The target is uteroglobin.

Target sequence: MKPAIAFALVSLALCCSPASAEICSSFLDVVKTLIVGTPSSFETAVDVFSPDADMKVATNGLKKLLDSIPENKKDSIMRLMEKIIKSPQCA

Starting nanobody, numbered sequentially along the chain: DVQLQASGGGSVQAGGSLRLSCVASQNISSDSNLGWYRQVPGSQRERVALIWDGELYYAGSVEGRFTISRDNAKNSIYLQMNNLKPEDSAVYYCRAQIDTEYWGQGTQVTVSS

The predicted pose of the binder on its target:
């Protein structure tokens, strides 16, 4: 499983906790900007969660790896994420 | 079965503008994800603009020049293209993710220098 998909799946599990729907929405913003956002919009979305310096370095490295993937494969990942978000398992 | 009909393409000189339209045969719900893509023959299709969960995303090459929008009353998706460049020449396809994925048949945009 590609690192971006693994990160997205782990984060979706956290959103299914008894935490508020607002926390789930903020996490979805991180996933969306990781796939289709700019590096700055991704950093802004991550900043909502108050990451420490090591977390920022790690997530920026992940963003660079994601941006090195061909655009057609990122588009396929995005379309899979749309299906996951709308699936009965996540509704 | 949703059908998407793309239109509004044509030939224009560099610096010009075009507005693409994509009409759906059925109601497009507010939670639908909508986009415009383009493809030059021999190249991979690229995403140009996207409405995802109400938020707008653009390819870097078109940011500031293109605007995606929707009109729910007309079941329509638009792409306003300003300050067009020869590298914008492509077949443009609209896409909608509703219950499943739907694609328009494409409309040709040709920008001459």
């Amino acid at each position: 499983m590609k690192p971006a998909i693994a990160f997205a799946l782990v984060s979706l599990a956290l959103c299914c906790s008894p935490a508020s729907a607002e926390i789930c929405s903020s996490f979805l913003d991180v996933v969306k900007t990781l796939i289709v956002g700019t590096p700055s919009s991704f950093e802004t979305a991550v900043d909502v969660f108050s990451p420490d310096a090591d977390m920022k370095v790690a997530t920026n490295g992940l963003k660079k790896l994601l941006d090195s993937i061909p655009e057609n494969k990122k588009d396929s990942i995005m379309r899979l994420m749309e299906k996951i978000i709308k699936s009965p398992q996540c509704a | 079965d949703v059908q998407l009909q793309a239109s509004g393409g044509g030939s224009v000189q560099a610096g010009g503008s075009l507005r693409l339209s994509c009409v759906a045969s059925q109601n497009i719900s507010s939670d639908s994800n909508l986009g415009w893509y383009r493809q030059v023959p021999g190249s991979q299709r690229e995403r140009v603009a996207l409405i995802w969960d109400g938020e707008l995303y653009y390819a870097g090459s078109v940011e500031g020049r293109f605007t995606i929008s929707r009109d729910n009353a007309k079941n329509s998706i638009y792409l306003q293209m300003n300050n067009l460049k020869p590298e914008d020449s492509a077949v443009y396809y609209c896409r909608a993710q509703i219950d499943t994925e739907y694609w328009g048949q494409g409309t040709q945009v040709t920008v001459s220098s």

Every structure and binding outcome here comes from computation, not from experiment.

## Step 1: Positions 33, 56 and 98

With Asn33→Leu, Leu56→Pro and Ile98→Asp, predicted engagement of the target stays about the same. In CDR1, Leu33 trades a hydrogen bond and packing with target Glu82 for contact with target Met78, while binder Trp52 picks up a hydrogen bond to Glu82. Position 56 makes no lasting contact, and position 98 only grazes target Lys86, before and after. The starting design remains the current lead.

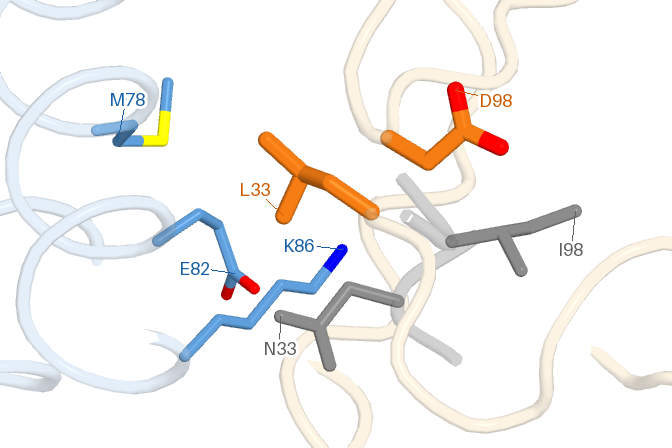
Asn33→Leu and Ile98→Asp near target Met78, Glu82 and Lys86, with old side chains gray, new ones orange and target residues blue. Throughout, dashed lines are the polar contacts of just the one model drawn; a bond that most other predictions lack is treated as absent in the text.

## Step 2: Position 53

With Asp53→Arg in CDR2, the binder is predicted to underperform the current lead. Asp53 forms a salt bridge with target Lys32, whereas the variant has no dependable pose. Placing a positive charge beside that lysine probably turns attraction into repulsion. Asp53 stays.

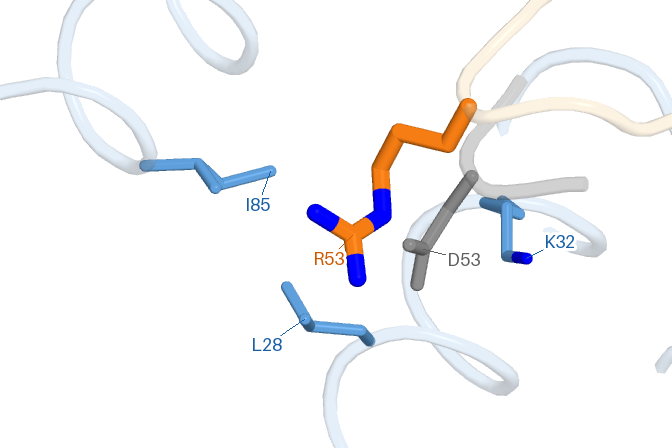
Asp53→Arg with target Leu28, Lys32 and Ile85.

## Step 3: Positions 31, 32 and 57

In the variant with Asp31→Gly, Ser32→Thr and Tyr57→Val, modelled recognition is poorer, and none of the changes is kept. Binder Asp31 and Ser32 only brush target Lys86, but Tyr57 in CDR2 lies against target Val36 and Gly37. Losing that ring is a plausible cause, although the changes come together and the new pose is uncertain.

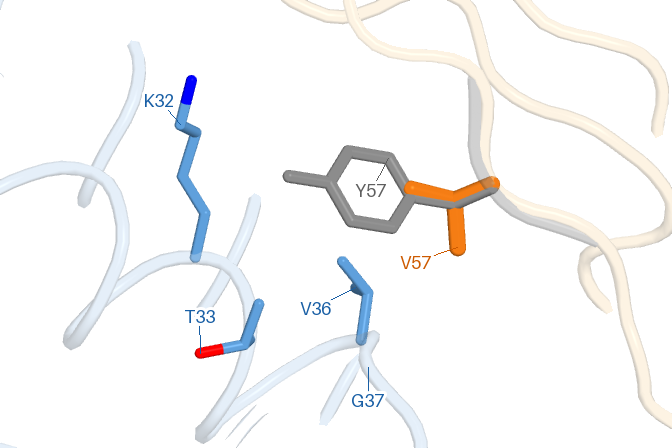
Tyr57→Val with target Lys32, Thr33, Val36 and Gly37, the variant laid onto the earlier pose.

## Step 4: Position 57

The binder bearing Tyr57→Met is expected to stick less well than the current lead, and it cannot be placed reliably. Methionine is hydrophobic but flexible, and may be a poor substitute for a flat ring over target Val36 and Gly37. Tyr57 stays.

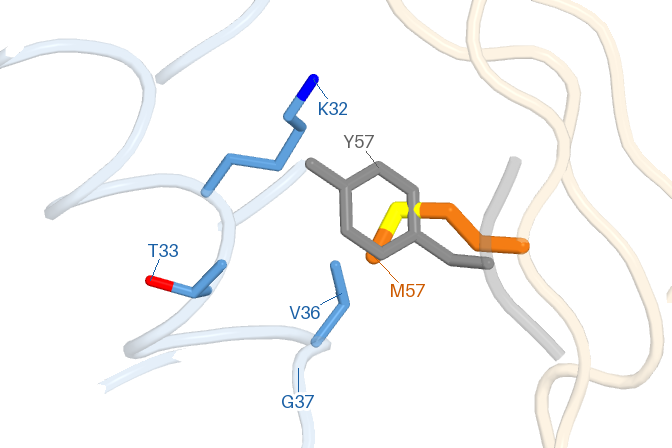
Tyr57→Met with target Lys32, Thr33, Val36 and Gly37.

## Step 5: Position 52

Trp52→Tyr is classed as reducing predicted affinity and is dropped. This CDR2 tryptophan sits at the center of the interface, against target Lys32, Val36, Met78, Met81 and Glu82. The variant yields no trustworthy pose, but tyrosine's smaller ring probably cannot span the surface that the indole covers.

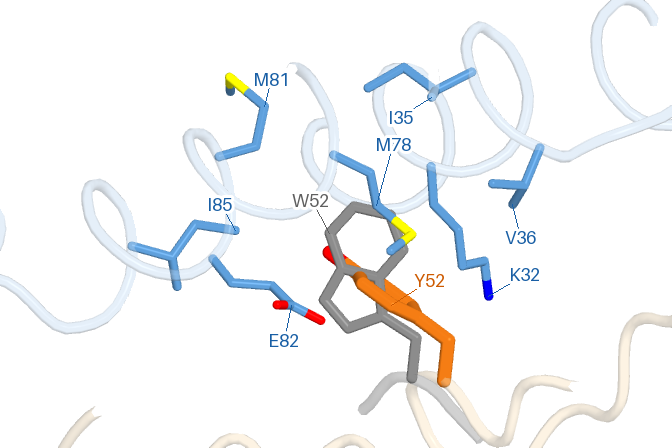
Trp52→Tyr with target Lys32, Ile35, Val36, Met78, Met81, Glu82 and Ile85.

## Step 6: Positions 31, 50 and 101

With Asp31→Asn, Leu50→Phe and Glu101→Ile, predicted engagement wanes and the pose becomes unclear. Leu50 in CDR2 rests on target Val36 and Met78, where phenylalanine may be too bulky. Isoleucine cannot keep the salt bridge from Glu101 in CDR3 to target Arg79, and Asn31 removes a negative charge near target Lys86. Any of these could matter, and none is carried forward.

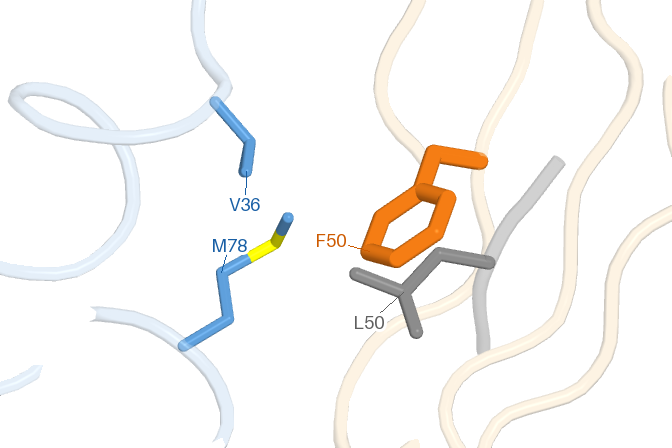
Leu50→Phe with target Val36 and Met78.

## Step 7: Position 95

With Arg95→Leu in CDR3, the binder is predicted to fall far below the current lead, with no settled pose. Arg95 forms a salt bridge with target Glu82 and lies along target Arg79, despite their like charges. Leucine removes the repulsion but also the bridge, which suggests that pairing with a target acid matters more. Arg95 stays.

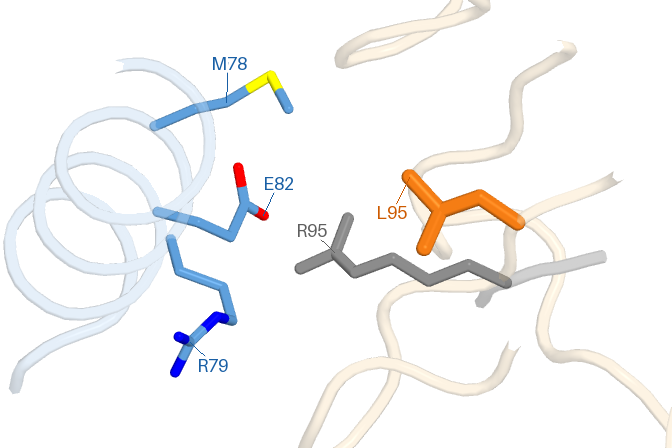
Arg95→Leu with target Met78, Arg79 and Glu82.

## Step 8: Position 101

In the Glu101→Asp variant, modelled recognition roughly equals that of the current lead. The shorter acid keeps the salt bridge to target Arg79 but sits near the like charge of target Asp75. The pose shifts: binder Trp52 gains a hydrogen bond to target Glu82, while framework Arg47 loses its bridge to Asp75. Gains and losses appear to cancel, and the change is not kept.

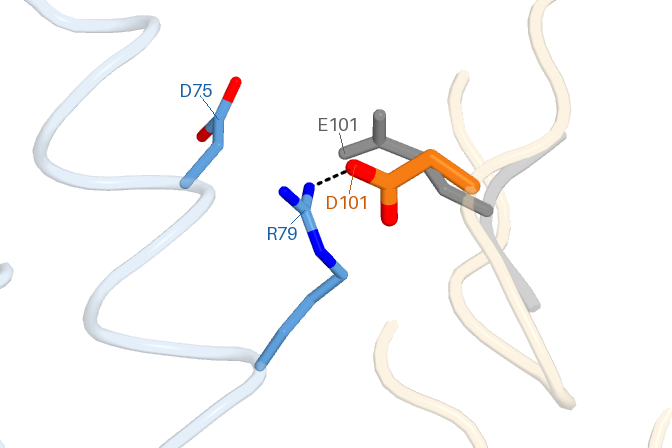
Glu101→Asp with target Asp75 and Arg79, the old binder laid onto the new pose.

## Step 9: Position 57

The binder bearing Tyr57→Thr is expected to stick far less well, and its placement is unresolved. Threonine retains a hydroxyl but is short and branched, so it probably leaves target Val36 and Gly37 uncovered. Together with the methionine result, this points to the ring as the useful part of Tyr57, which stays.

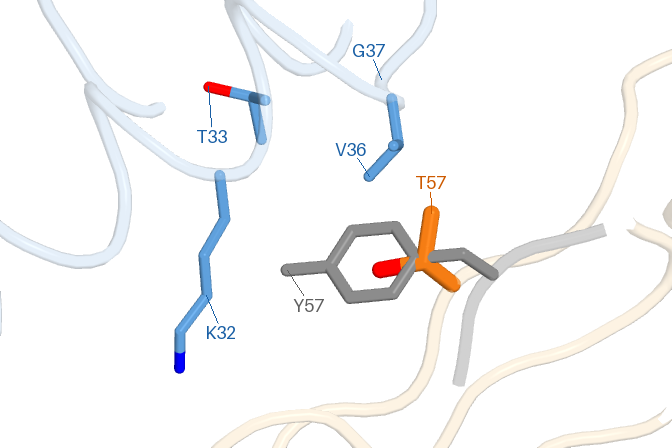
Tyr57→Thr with target Lys32, Thr33, Val36 and Gly37.

## Step 10: Positions 53, 57 and 101

The combination of Asp53→Leu, Tyr57→Phe and Glu101→Asp is classed as enhancing predicted affinity and becomes the current lead. Leu53 gives up the salt bridge to target Lys32, but hydrogen-bonds to it through the backbone and packs against target Lys32, Met81, Glu82 and Ile85. Phe57 keeps target Val36 and exchanges Gly37 for Lys32, while Asp101 now only skims target Arg79.

Binder Trp52 gains a hydrogen bond to target Glu82, and framework Tyr37 and Arg47 lose their hold on target Asp75. Glu101→Asp is about neutral alone, so the broader nonpolar contact from CDR2 is the likelier source of the gain, though neither CDR2 change is isolated here.

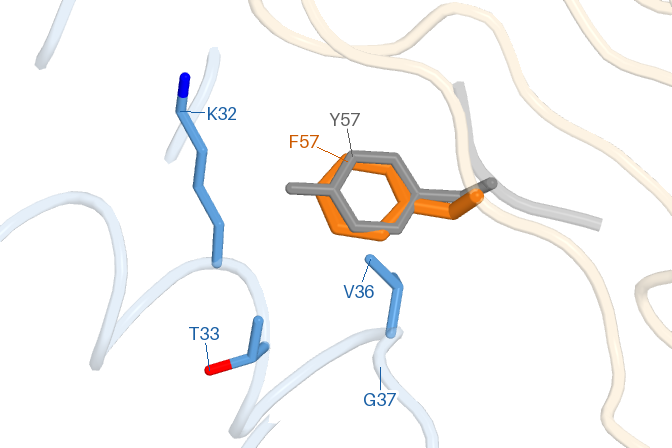
Tyr57→Phe with target Lys32, Thr33, Val36 and Gly37.

## Step 11: Positions 33, 57 and 58

With Asn33→Gln, Phe57→Ile and Tyr58→His, predicted engagement drops sharply and no credible pose emerges. In the current lead, Asn33 has only marginal contact with target Glu82, as does Tyr58 with target Thr38, whereas Phe57 covers target Lys32 and Val36. Removing the ring fits the earlier losses at position 57, but the other changes may contribute. All are discarded.

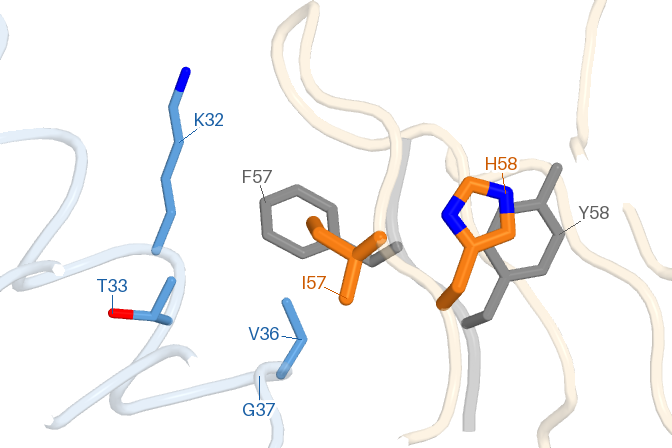
Phe57→Ile and Tyr58→His with target Lys32, Thr33, Val36 and Gly37.

## Step 12: Position 57

With Phe57→His, the binder is predicted to underperform the current lead. Histidine still touches target Val36 but no longer packs against target Lys32, and binder Arg47 moves from Val36 to target Met78. Aromatic character alone seems insufficient, with a larger, less polar ring better suited to this patch. Phe57 stays.

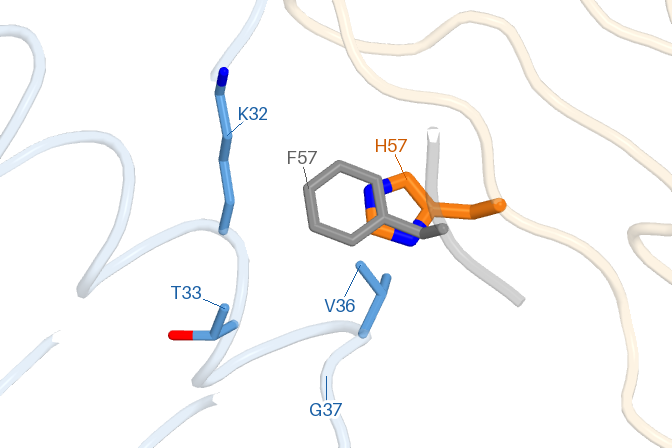
Phe57→His with target Lys32, Thr33, Val36 and Gly37.

## Step 13: Position 98

In the Ile98→Asp variant, modelled recognition improves, making it the current lead. Ile98 in CDR3 has no persistent target contact and Asp98 only grazes target Arg79, so direct contacts do not explain the gain. Elsewhere, binder Asp31 packs and forms a salt bridge with target Lys86, and binder Arg95 pairs with target Asp75, while Trp52 and Leu53 stop packing against target Glu82.

The effect may be an indirect adjustment of the loops. The same change brings no predicted net gain in step 1, so its value may depend on the surrounding sequence.

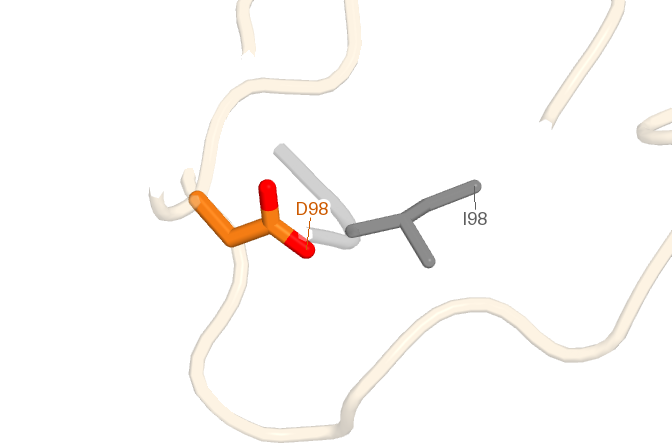
Ile98→Asp, the old binder laid onto the new pose, with no target residue close enough to be drawn.

## Step 14: Position 53

The binder bearing Leu53→Ser is expected to stick less well than the current lead. Serine gains a hydrogen bond to target Glu82 but loses leucine's packing on target Lys32, Met81 and Ile85, along with the backbone hydrogen bond to Lys32. The new polar contact apparently cannot repay the lost nonpolar surface. This supports a real contribution from Leu53, which stays.

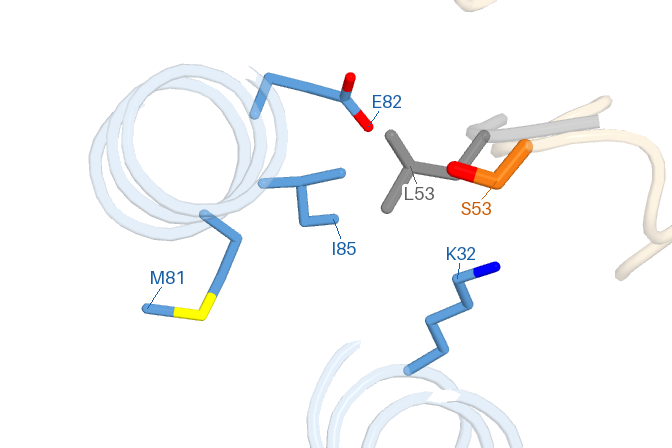
Leu53→Ser with target Lys32, Met81, Glu82 and Ile85.

## Step 15: Position 33

Asn33→Arg is classed as enhancing predicted affinity and gives the new current lead. The asparagine's hydrogen bond to target Glu82 becomes a salt bridge, and the longer side chain also lies against target Met78. Framework Tyr37 gains a hydrogen bond to target Glu71, while binder Asp31 loses its packing on target Lys86.

Leucine at position 33 also reaches Met78 in step 1, but cannot pair with Glu82. Arginine does both, which probably outweighs the nearby positive charge of target Arg79.

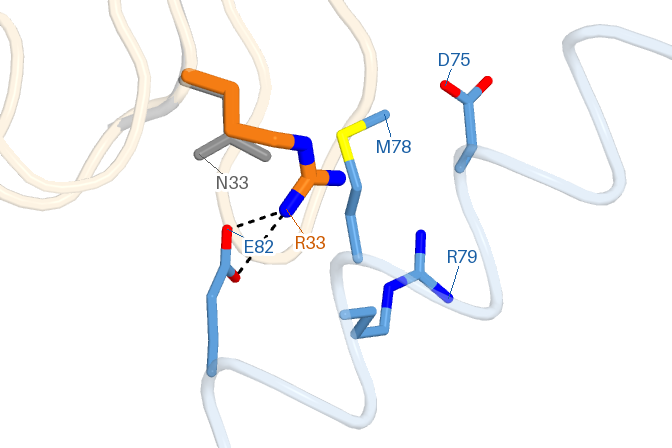
Asn33→Arg with target Asp75, Met78, Arg79 and Glu82.

## Step 16: Position 59

With Ala59→Pro in CDR2, predicted engagement is essentially unchanged. Both residues make only glancing contact with target Thr38, and the other contacts hold. This edge of the interface appears to tolerate a stiffer backbone without benefiting from it. Ala59 stays.

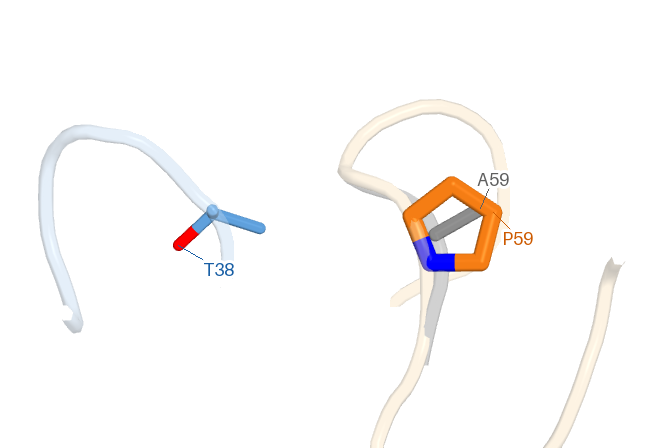
Ala59→Pro with target Thr38.

## Step 17: Positions 52, 55 and 95

With Trp52→Met, Glu55→Arg and Arg95→Ser, the binder is predicted to perform far worse than the current lead, and its pose is undetermined. Met52 lacks the indole that covers the target's hydrophobic patch and hydrogen-bonds to target Glu82. Arg55 in CDR2 could suit target Asp29, but forfeits the salt bridge to target Lys32. Ser95 cannot keep the bridge to target Asp75.

Single changes at positions 52 and 95 also lower predicted binding, though the blame here cannot be divided. None of these changes is kept.

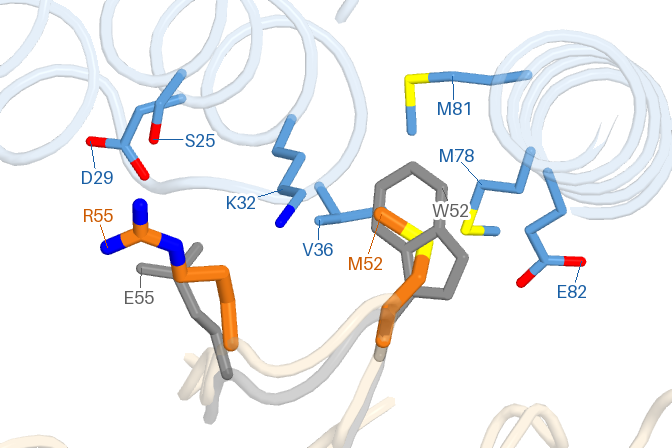
Trp52→Met and Glu55→Arg with target Ser25, Asp29, Lys32, Val36, Met78, Met81 and Glu82.

## What the predictions favor

The best design is the one from step 15, carrying Asn33→Arg, Asp53→Leu, Tyr57→Phe, Ile98→Asp and Glu101→Asp. It is predicted to bind far better than the starting nanobody, with a confidently modelled interface.

Final sequence: DVQLQASGGGSVQAGGSLRLSCVASQNISSDSRLGWYRQVPGSQRERVALIWLGELFYAGSVEGRFTISRDNAKNSIYLQMNNLKPEDSAVYYCRAQDDTDYWGQGTQVTVSS

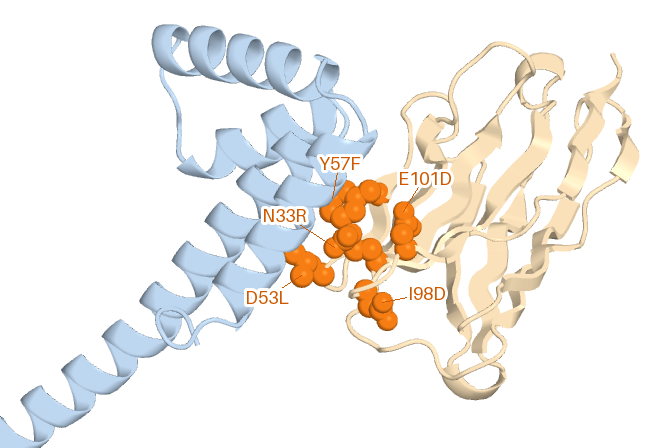
The final complex, with the target pale blue, the binder pale orange and side chains that differ from the start as orange spheres.

The predictions favor broad nonpolar coverage of the helical surface formed by target Ile35, Val36, Met78, Met81, Ile85 and the stem of Lys32. CDR2 supplies most of it, with tryptophan at 52, leucine at 53 and a six-membered aromatic ring at 57. Binder Leu50 adds contact with Val36, though it is never varied alone.

Around that core, the models favor complementary charges. Binder Arg33 pairs with target Glu82, and binder Arg95 with target Asp75. Binder Asp31, Glu55 and Arg47 meet target Lys86, Lys32 and Glu71 respectively, but their individual worth is untested. Aspartate at 98 appears to help indirectly, and position 101 accepts either acid.

The changes to avoid, on these predictions, are a smaller side chain at 52, arginine or serine at 53, a non-aromatic residue or histidine at 57, and loss of the positive charge at 95. A nearby like charge appears tolerable when the same side chain also packs well and forms a salt bridge.